Side-chain preferences of a minibinder against a bacterial RHS repeat protein

The target was an RHS repeat domain-containing protein from Escherichia coli: DPLQQNTRYQYDRHGQVVQITDARGGNKYLQWNEDGQLTRHTDCSGSQTTWFYDERTRLIRMTDAQSHSTRYGYDDNGHLVEVILADGRTAHYQPDAAG

The starting design was an 89-residue minibinder: MSLEEILDAAEKQDDPEAKALGNFLFVADVYAQKLFSSEGFSESKKENFKAAYHLFKQALQNFSSEDKELKEGFEEESKAFEEILKLIQ

Folding the sequences together gives this model.
Amino acid sequence: DPLQQNTRYQYDRHGQVVQITDARGGNKYLQWNEDGQLTRHTDCSGSQTTWFYDERTRLIRMTDAQSHSTRYGYDDNGHLVEVILADGRTAHYQPDAAG
Amino acid sequence: MSLEEILDAAEKQDDPEAKALGNFLFVADVYAQKLFSSEGFSESKKENFKAAYHLFKQALQNFSSEDKELKEGFEEESKAFEEILKLIQ
């Protein structure tokens, strides 16, 4: 948003954003792992979203504040091929150029 | 549409592709914001942004929605991320 509407950012000593204050004054908090990947977001109500990564640092699961998990599947080449929502509905991704 | 409006619209869709795109967009934007912290463009920051953007871009390339405004919103954000990618190359 080119207007910026009073969004403010606070950073830790490593330069990672750890707090965002939106235009409405709500504070959101962020946590990071040792690889610099986002692991948690806490909104102004305290609701938490958590991200999980495998040993190859790929995103494999996101869990919302109601403990509903979205899972992410990859092919042998590391390309995303599916996203499975908590209710079982699934997005499928087919590489058009690489088949 | 603003980022918040795009994310809200994506969450309200009864469409797993739109929900997945919204999640990828949120994460890519957080990493983009991290790139502009005061310490410059470390290789780790670049790699994390590129990985998050790749997921977003891959999902967007396969997105077929009749909600043209939402699709245009995602495409507008993709353009902004492409400019960031050029900057950090």

All structures and binding changes described here were computational predictions, not measurements.

The first candidate put alanine in place of binder Val27, which rested on target Trp51, and leucine in place of Tyr31, which contacted target Trp32 and Gln37 and hydrogen-bonded to the Leu38 backbone. These helix 2 mutations lowered predicted affinity. No reliable complex emerged, perhaps because the smaller side chains covered the tryptophans poorly.

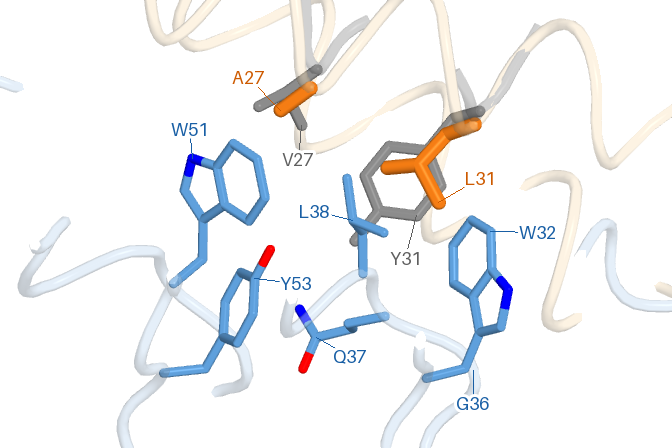
Leucine for Tyr31 and alanine for Val27 near target Trp32 and Trp51, with old side chains gray, new ones orange and target residues blue. These views use one predicted model apiece and draw its polar contacts as dashes; the text goes by what most predictions agree on, which may be fewer bonds.

Tyrosine was next tried in place of loop residue Glu39, which lay against target His14 and Gly15, with phenylalanine in place of Ala59, a helix 3 contact of target Tyr93. Relative to the starting design, the pair was predicted to disfavor complex formation. The binder could not be placed with confidence, so crowding by the rings remained a conjecture.

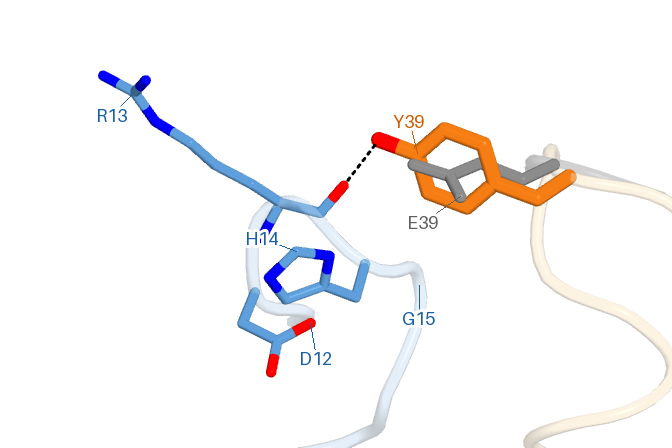
Tyrosine for Glu39 near target His14 and Gly15.

The third candidate had methionine in place of Glu17, which touched target Ala91 from helix 2, phenylalanine in place of Tyr31, beside target Trp32, and lysine in place of Glu39, beside target His14. The prediction flagged a possible loss of affinity. The binding geometry was uncertain, and removal of the tyrosine hydroxyl was only one plausible cause.

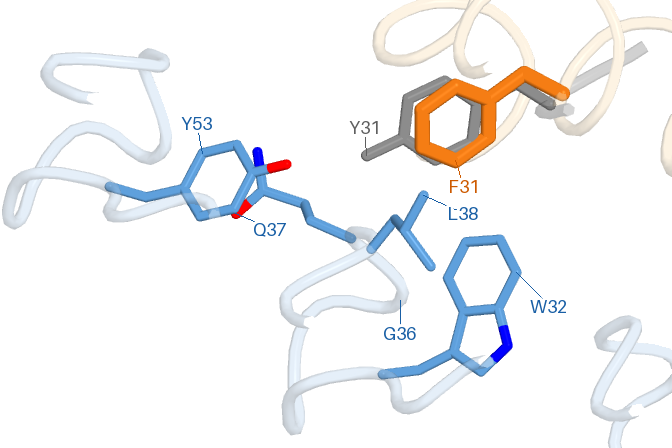
Phenylalanine for Tyr31 near target Trp32 and Leu38.

Isoleucine in place of Gln58, which contacted target Leu80 and hydrogen-bonded to its backbone, was combined with valine and leucine in place of Ala18 and Ser78, neither in steady contact. Binding was predicted to be about unchanged, and the starting design was kept. The binder shifted, with Ile58 grazing target Tyr93, Phe26 gaining target Leu30, and Asp14 losing its salt bridge to target Arg89. Gains may have offset losses.

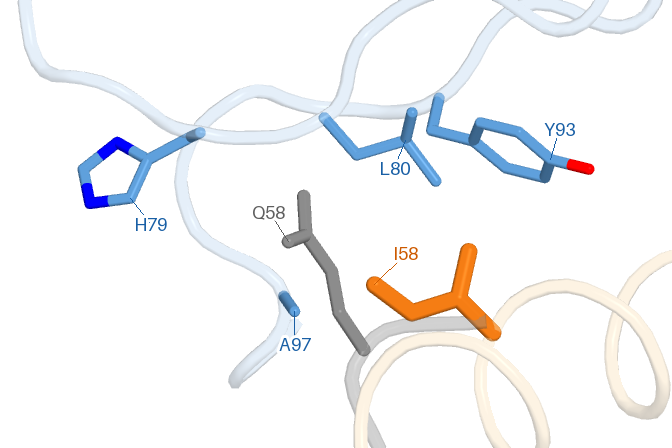
Isoleucine for Gln58 near target Leu80 and Tyr93.

Alanine in place of Val27, the neighbor of target Trp51, returned alongside leucine in place of Asn62, which leaned on target Tyr93. For this variant, predicted affinity fell. No dependable arrangement was found. Both candidates with Ala27 had fared poorly, hinting that valine's bulk mattered, though neither isolated it.

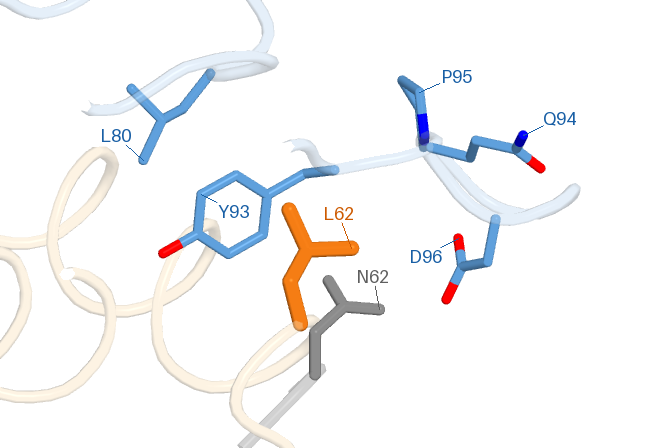
Leucine for Asn62 near target Tyr93.

The next candidate carried proline in place of loop residue Asp14, which formed a backbone hydrogen bond and a salt bridge with target Arg89, and alanine in place of Pro16, which sat on target Leu85, Arg89 and Thr90. Taking on both brought a large improvement in predicted binding, and this became the current lead. Pro14 kept the hydrogen bond without the salt bridge, Ala16 added target Ala91, and binder Lys19 reached target Leu85. Moving the proline may have stiffened the loop while letting the start of helix 2 settle onto the target strand.

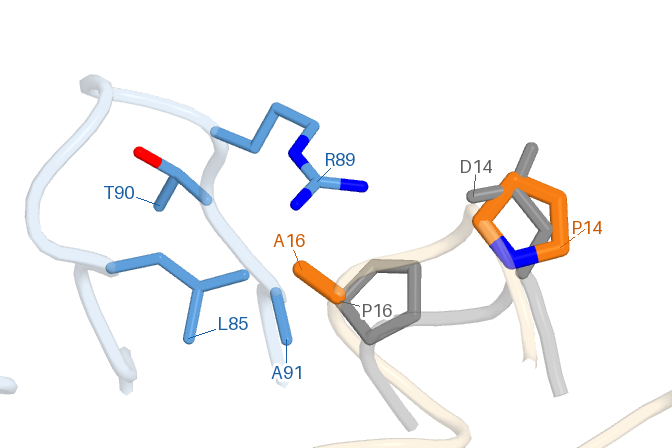
Alanine for Pro16 and proline for Asp14 near target Leu85, Arg89, Thr90 and Ala91.

Glutamate was then put in place of Tyr31, the partner of target Trp32, Gln37 and Leu38, and asparagine in place of Gln61, which brushed target Asp96. The mutations sharply lowered predicted affinity. Glu31 made only glancing contacts and Asn61 no steady ones, while binder Asn23 lost target Met62. A carboxylate probably substituted poorly for a ring beside tryptophan.

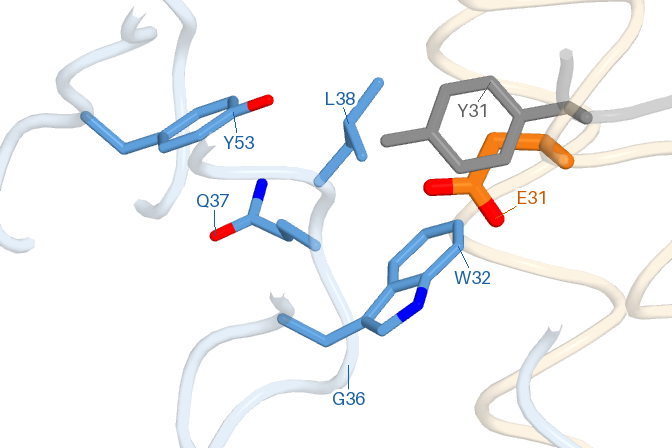
Glutamate for Tyr31 near target Trp32, Gln37 and Leu38.

Another candidate had glutamine in place of Lys34, valine in place of the noncontacting Leu35, and arginine in place of Ser44, which skimmed target Asp35 from helix 3. Lys34 had touched target Gln16, Val17 and Trp32, hydrogen-bonding to Gln16 and the Gly36 backbone. Relative to the current lead, the set seemed to favor complex formation in the model and was carried forward. Gln34 bonded to the target Val17 backbone and Arg44 lay against target Asp35, while binder Gln33 and Lys45 gained contacts and some packing elsewhere was lost. The new backbone bond and a positive charge near aspartate could both have helped.

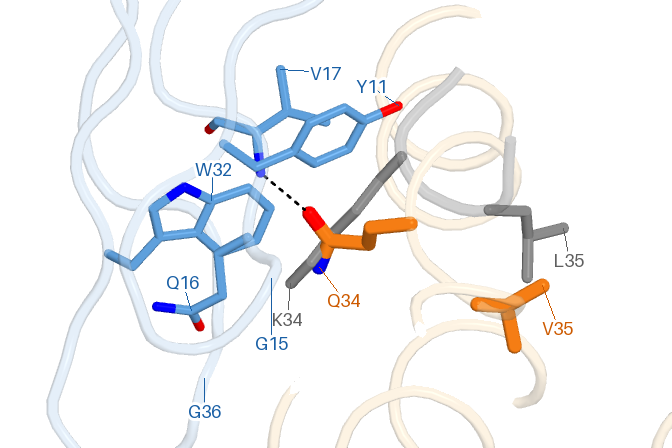
Glutamine for Lys34 and valine for Leu35 near target Gln16, Val17 and Trp32.

Phenylalanine in place of Glu17, next to target Ala91, was paired with leucine in place of Ala59, next to target Tyr93. The prediction pointed to a large affinity loss. Leu59 still met target Tyr93 and Phe17 scarcely reached it, but Pro14 and Ala16 lost their hold on target Arg89. Added bulk may have levered that end of the binder away.

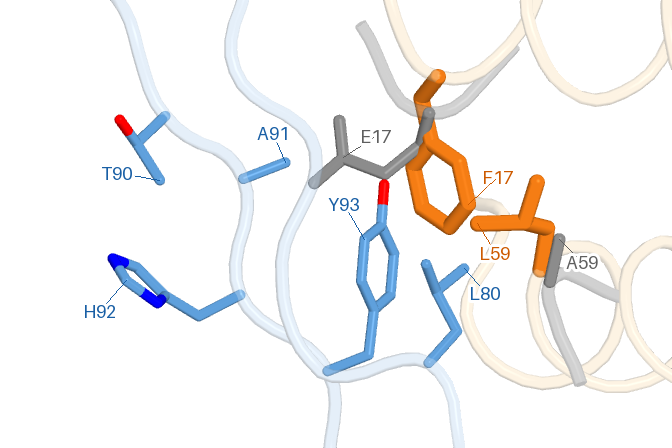
Phenylalanine for Glu17 and leucine for Ala59 near target Ala91 and Tyr93.

Valine was tried in place of Ala20, which faced target Val83, with tryptophan in place of Leu55, which met target Leu80 from helix 3. Predicted binding was much weakened relative to the current lead. Val20 made only marginal contacts, Trp55 rested on target Leu59, and Pro14 and Ala16 again parted from target Arg89. This closely fitted surface apparently lacked room for the larger pair.

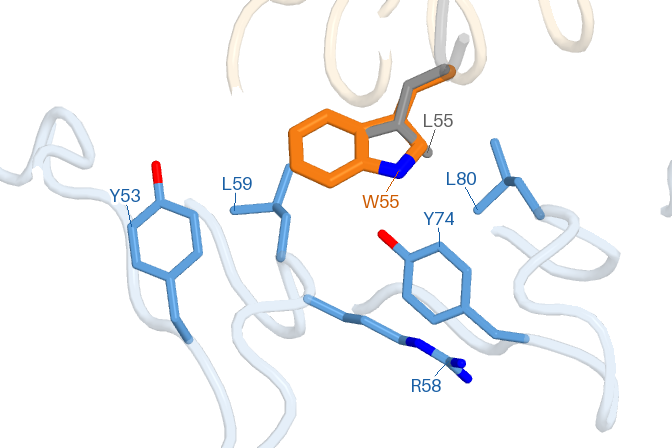
Tryptophan for Leu55 near target Leu59, Tyr74 and Leu80.

The following candidate had tyrosine in place of Glu17 and histidine in place of Arg44, which contacted target Ala91 and Asp35 respectively. Its computed affinity fell steeply. Tyr17 spread over target Val83, Ala91 and Tyr93, and His44 bonded to the target Asp35 backbone, but Ala16 lost target Arg89, Thr90 and Ala91. The new contacts seemed to come at the expense of more valuable ones.

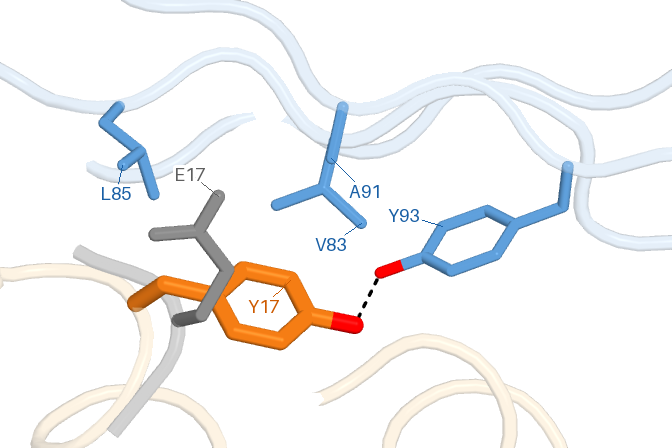
Tyrosine for Glu17 near target Val83, Ala91 and Tyr93, with the old binder overlaid on the new pose.

Aspartate in place of Glu17, beside target Ala91, was combined with tyrosine in place of Phe26, which lay on target His41 and Trp51, and serine in place of Gln34, which engaged target Gln16, Val17 and Trp32. Adopting these would, by prediction, cause a large loss of binding. Tyr26 gained a hydrogen bond to target His41 and Ser34 kept the one to target Val17, but Ser34 and Asp17 gave up close packing. The shorter side chains may have lacked the necessary reach.

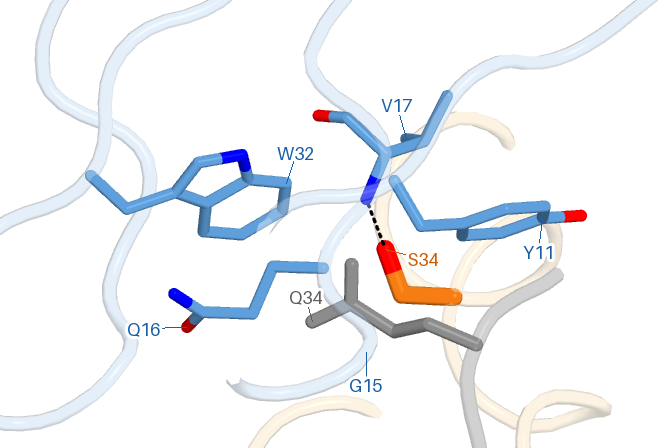
Serine for Gln34 near target Gln16, Val17 and Trp32.

Serine then stood in place of loop residue Asp15, which only grazed target Arg89, and arginine in place of Lys45, which touched target Gly15 and hydrogen-bonded to the target His14 backbone. The mutations raised predicted affinity, and both entered the current lead. Each new residue kept its predecessor's contacts, and binder Gln34 added packing against target Val17. These small differences did not clearly explain the gain.

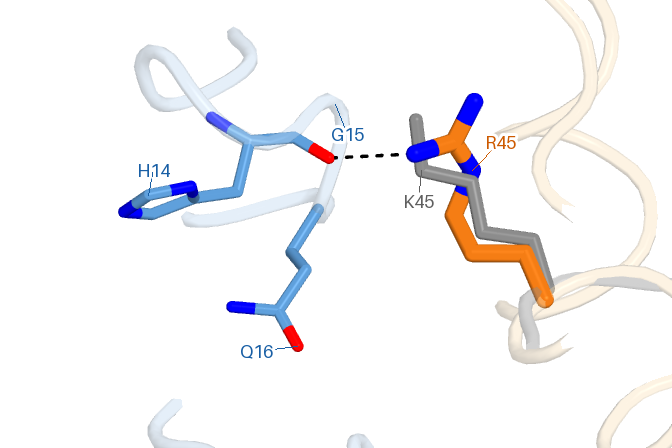
Arginine for Lys45 near target His14 and Gly15.

Glutamine in place of Ala51, phenylalanine in place of His54 and isoleucine in place of Leu70 altered positions in helices 3 and 4 that had no persistent target contact. The model signaled a possible drop in affinity. The new residues also stayed off the target, so contacts offered no explanation.

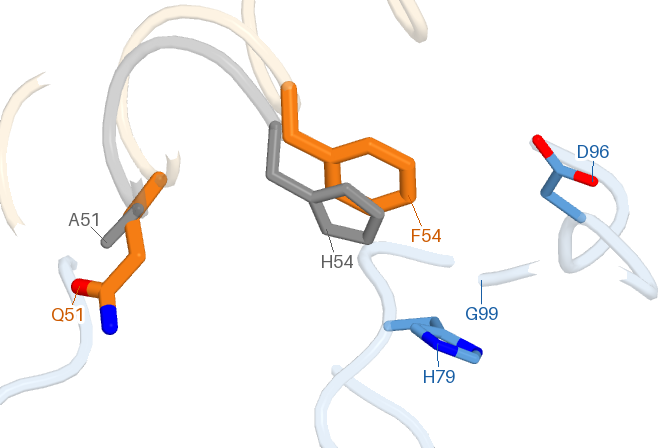
Phenylalanine for His54 and glutamine for Ala51, shown with target His79 and Asp96.

Aspartate was restored in place of Ser15, at the fringe of target Arg89, with isoleucine in place of Leu55, which now nestled among target Leu59, Tyr74 and Leu80. Binding was predicted to be far weaker than for the current lead. Asp15 formed a salt bridge with target Arg89, but Pro14 and Ala16 lost that residue, and Ile55 retained only target Leu80. Since earlier leads had tolerated Asp15, isoleucine's different branching was the likelier cause, though it was not tested alone.

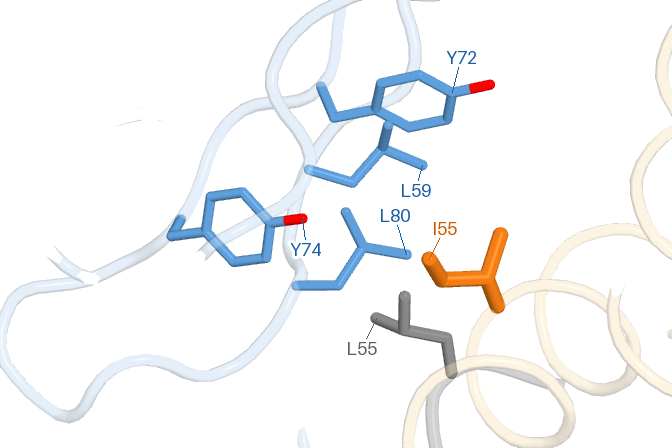
Isoleucine for Leu55 near target Leu59, Tyr74 and Leu80.

A further candidate put asparagine in place of Tyr31, aspartate in place of Arg44 and serine in place of Arg45. The tyrosine had engaged target Trp32 and Leu38, and the arginines had hydrogen-bonded to the backbones of target Glu34 and His14. Modeled affinity fell far below that of the current lead. Asn31 hardly reached target Trp32, and Asp44 and Ser45 made no lasting contact, although binder Asn23 gained hydrogen bonds. Shorter side chains and a negative charge near an acidic target loop were plausible causes.

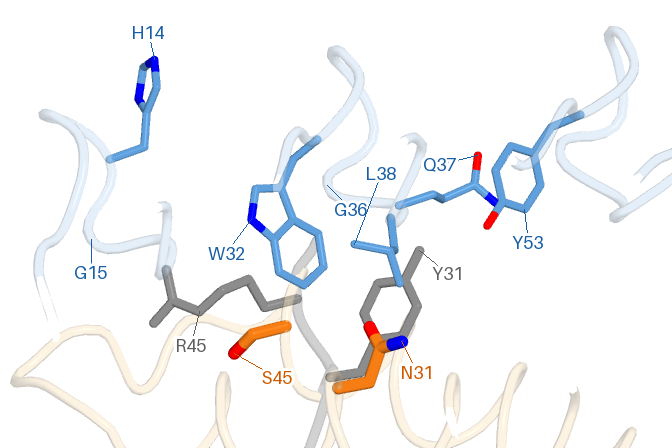
Asparagine for Tyr31 and serine for Arg45 near target His14, Gly15 and Trp32.

The best design, predicted to bind far better than the start, carried Pro14, Ser15, Ala16, Gln34, Val35, Arg44 and Arg45: MSLEEILDAAEKQPSAEAKALGNFLFVADVYAQQVFSSEGFSERRKENFKAAYHLFKQALQNFSSEDKELKEGFEEESKAFEEILKLIQ

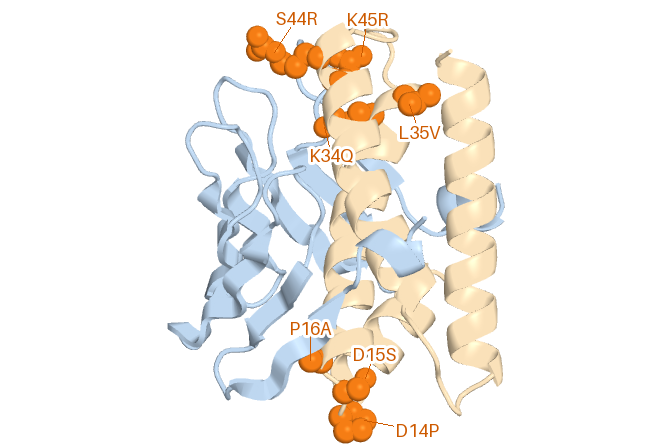
The final complex, with the target pale blue, the binder pale orange and side chains differing from the start as orange spheres.

Overall, the predictions favored a binder whose helix 2 laid Phe24, Phe26, Val27, Val30 and Tyr31 across the target's aromatic-rich strands, with Leu55 of helix 3 fitted among target Leu59, Tyr74 and Leu80. At one end they favored Pro14 with a small Ala16, keeping the backbone hydrogen bond to target Arg89, while a salt bridge there appeared dispensable. At the other they favored long polar side chains at binder positions 34, 44 and 45, able to reach the target backbone. Although mutations were never tested singly, the predictions argued against replacing binder Tyr31 or Leu55, shortening residues 27, 34, 44 or 45, and adding bulk at 17, 20 or 59.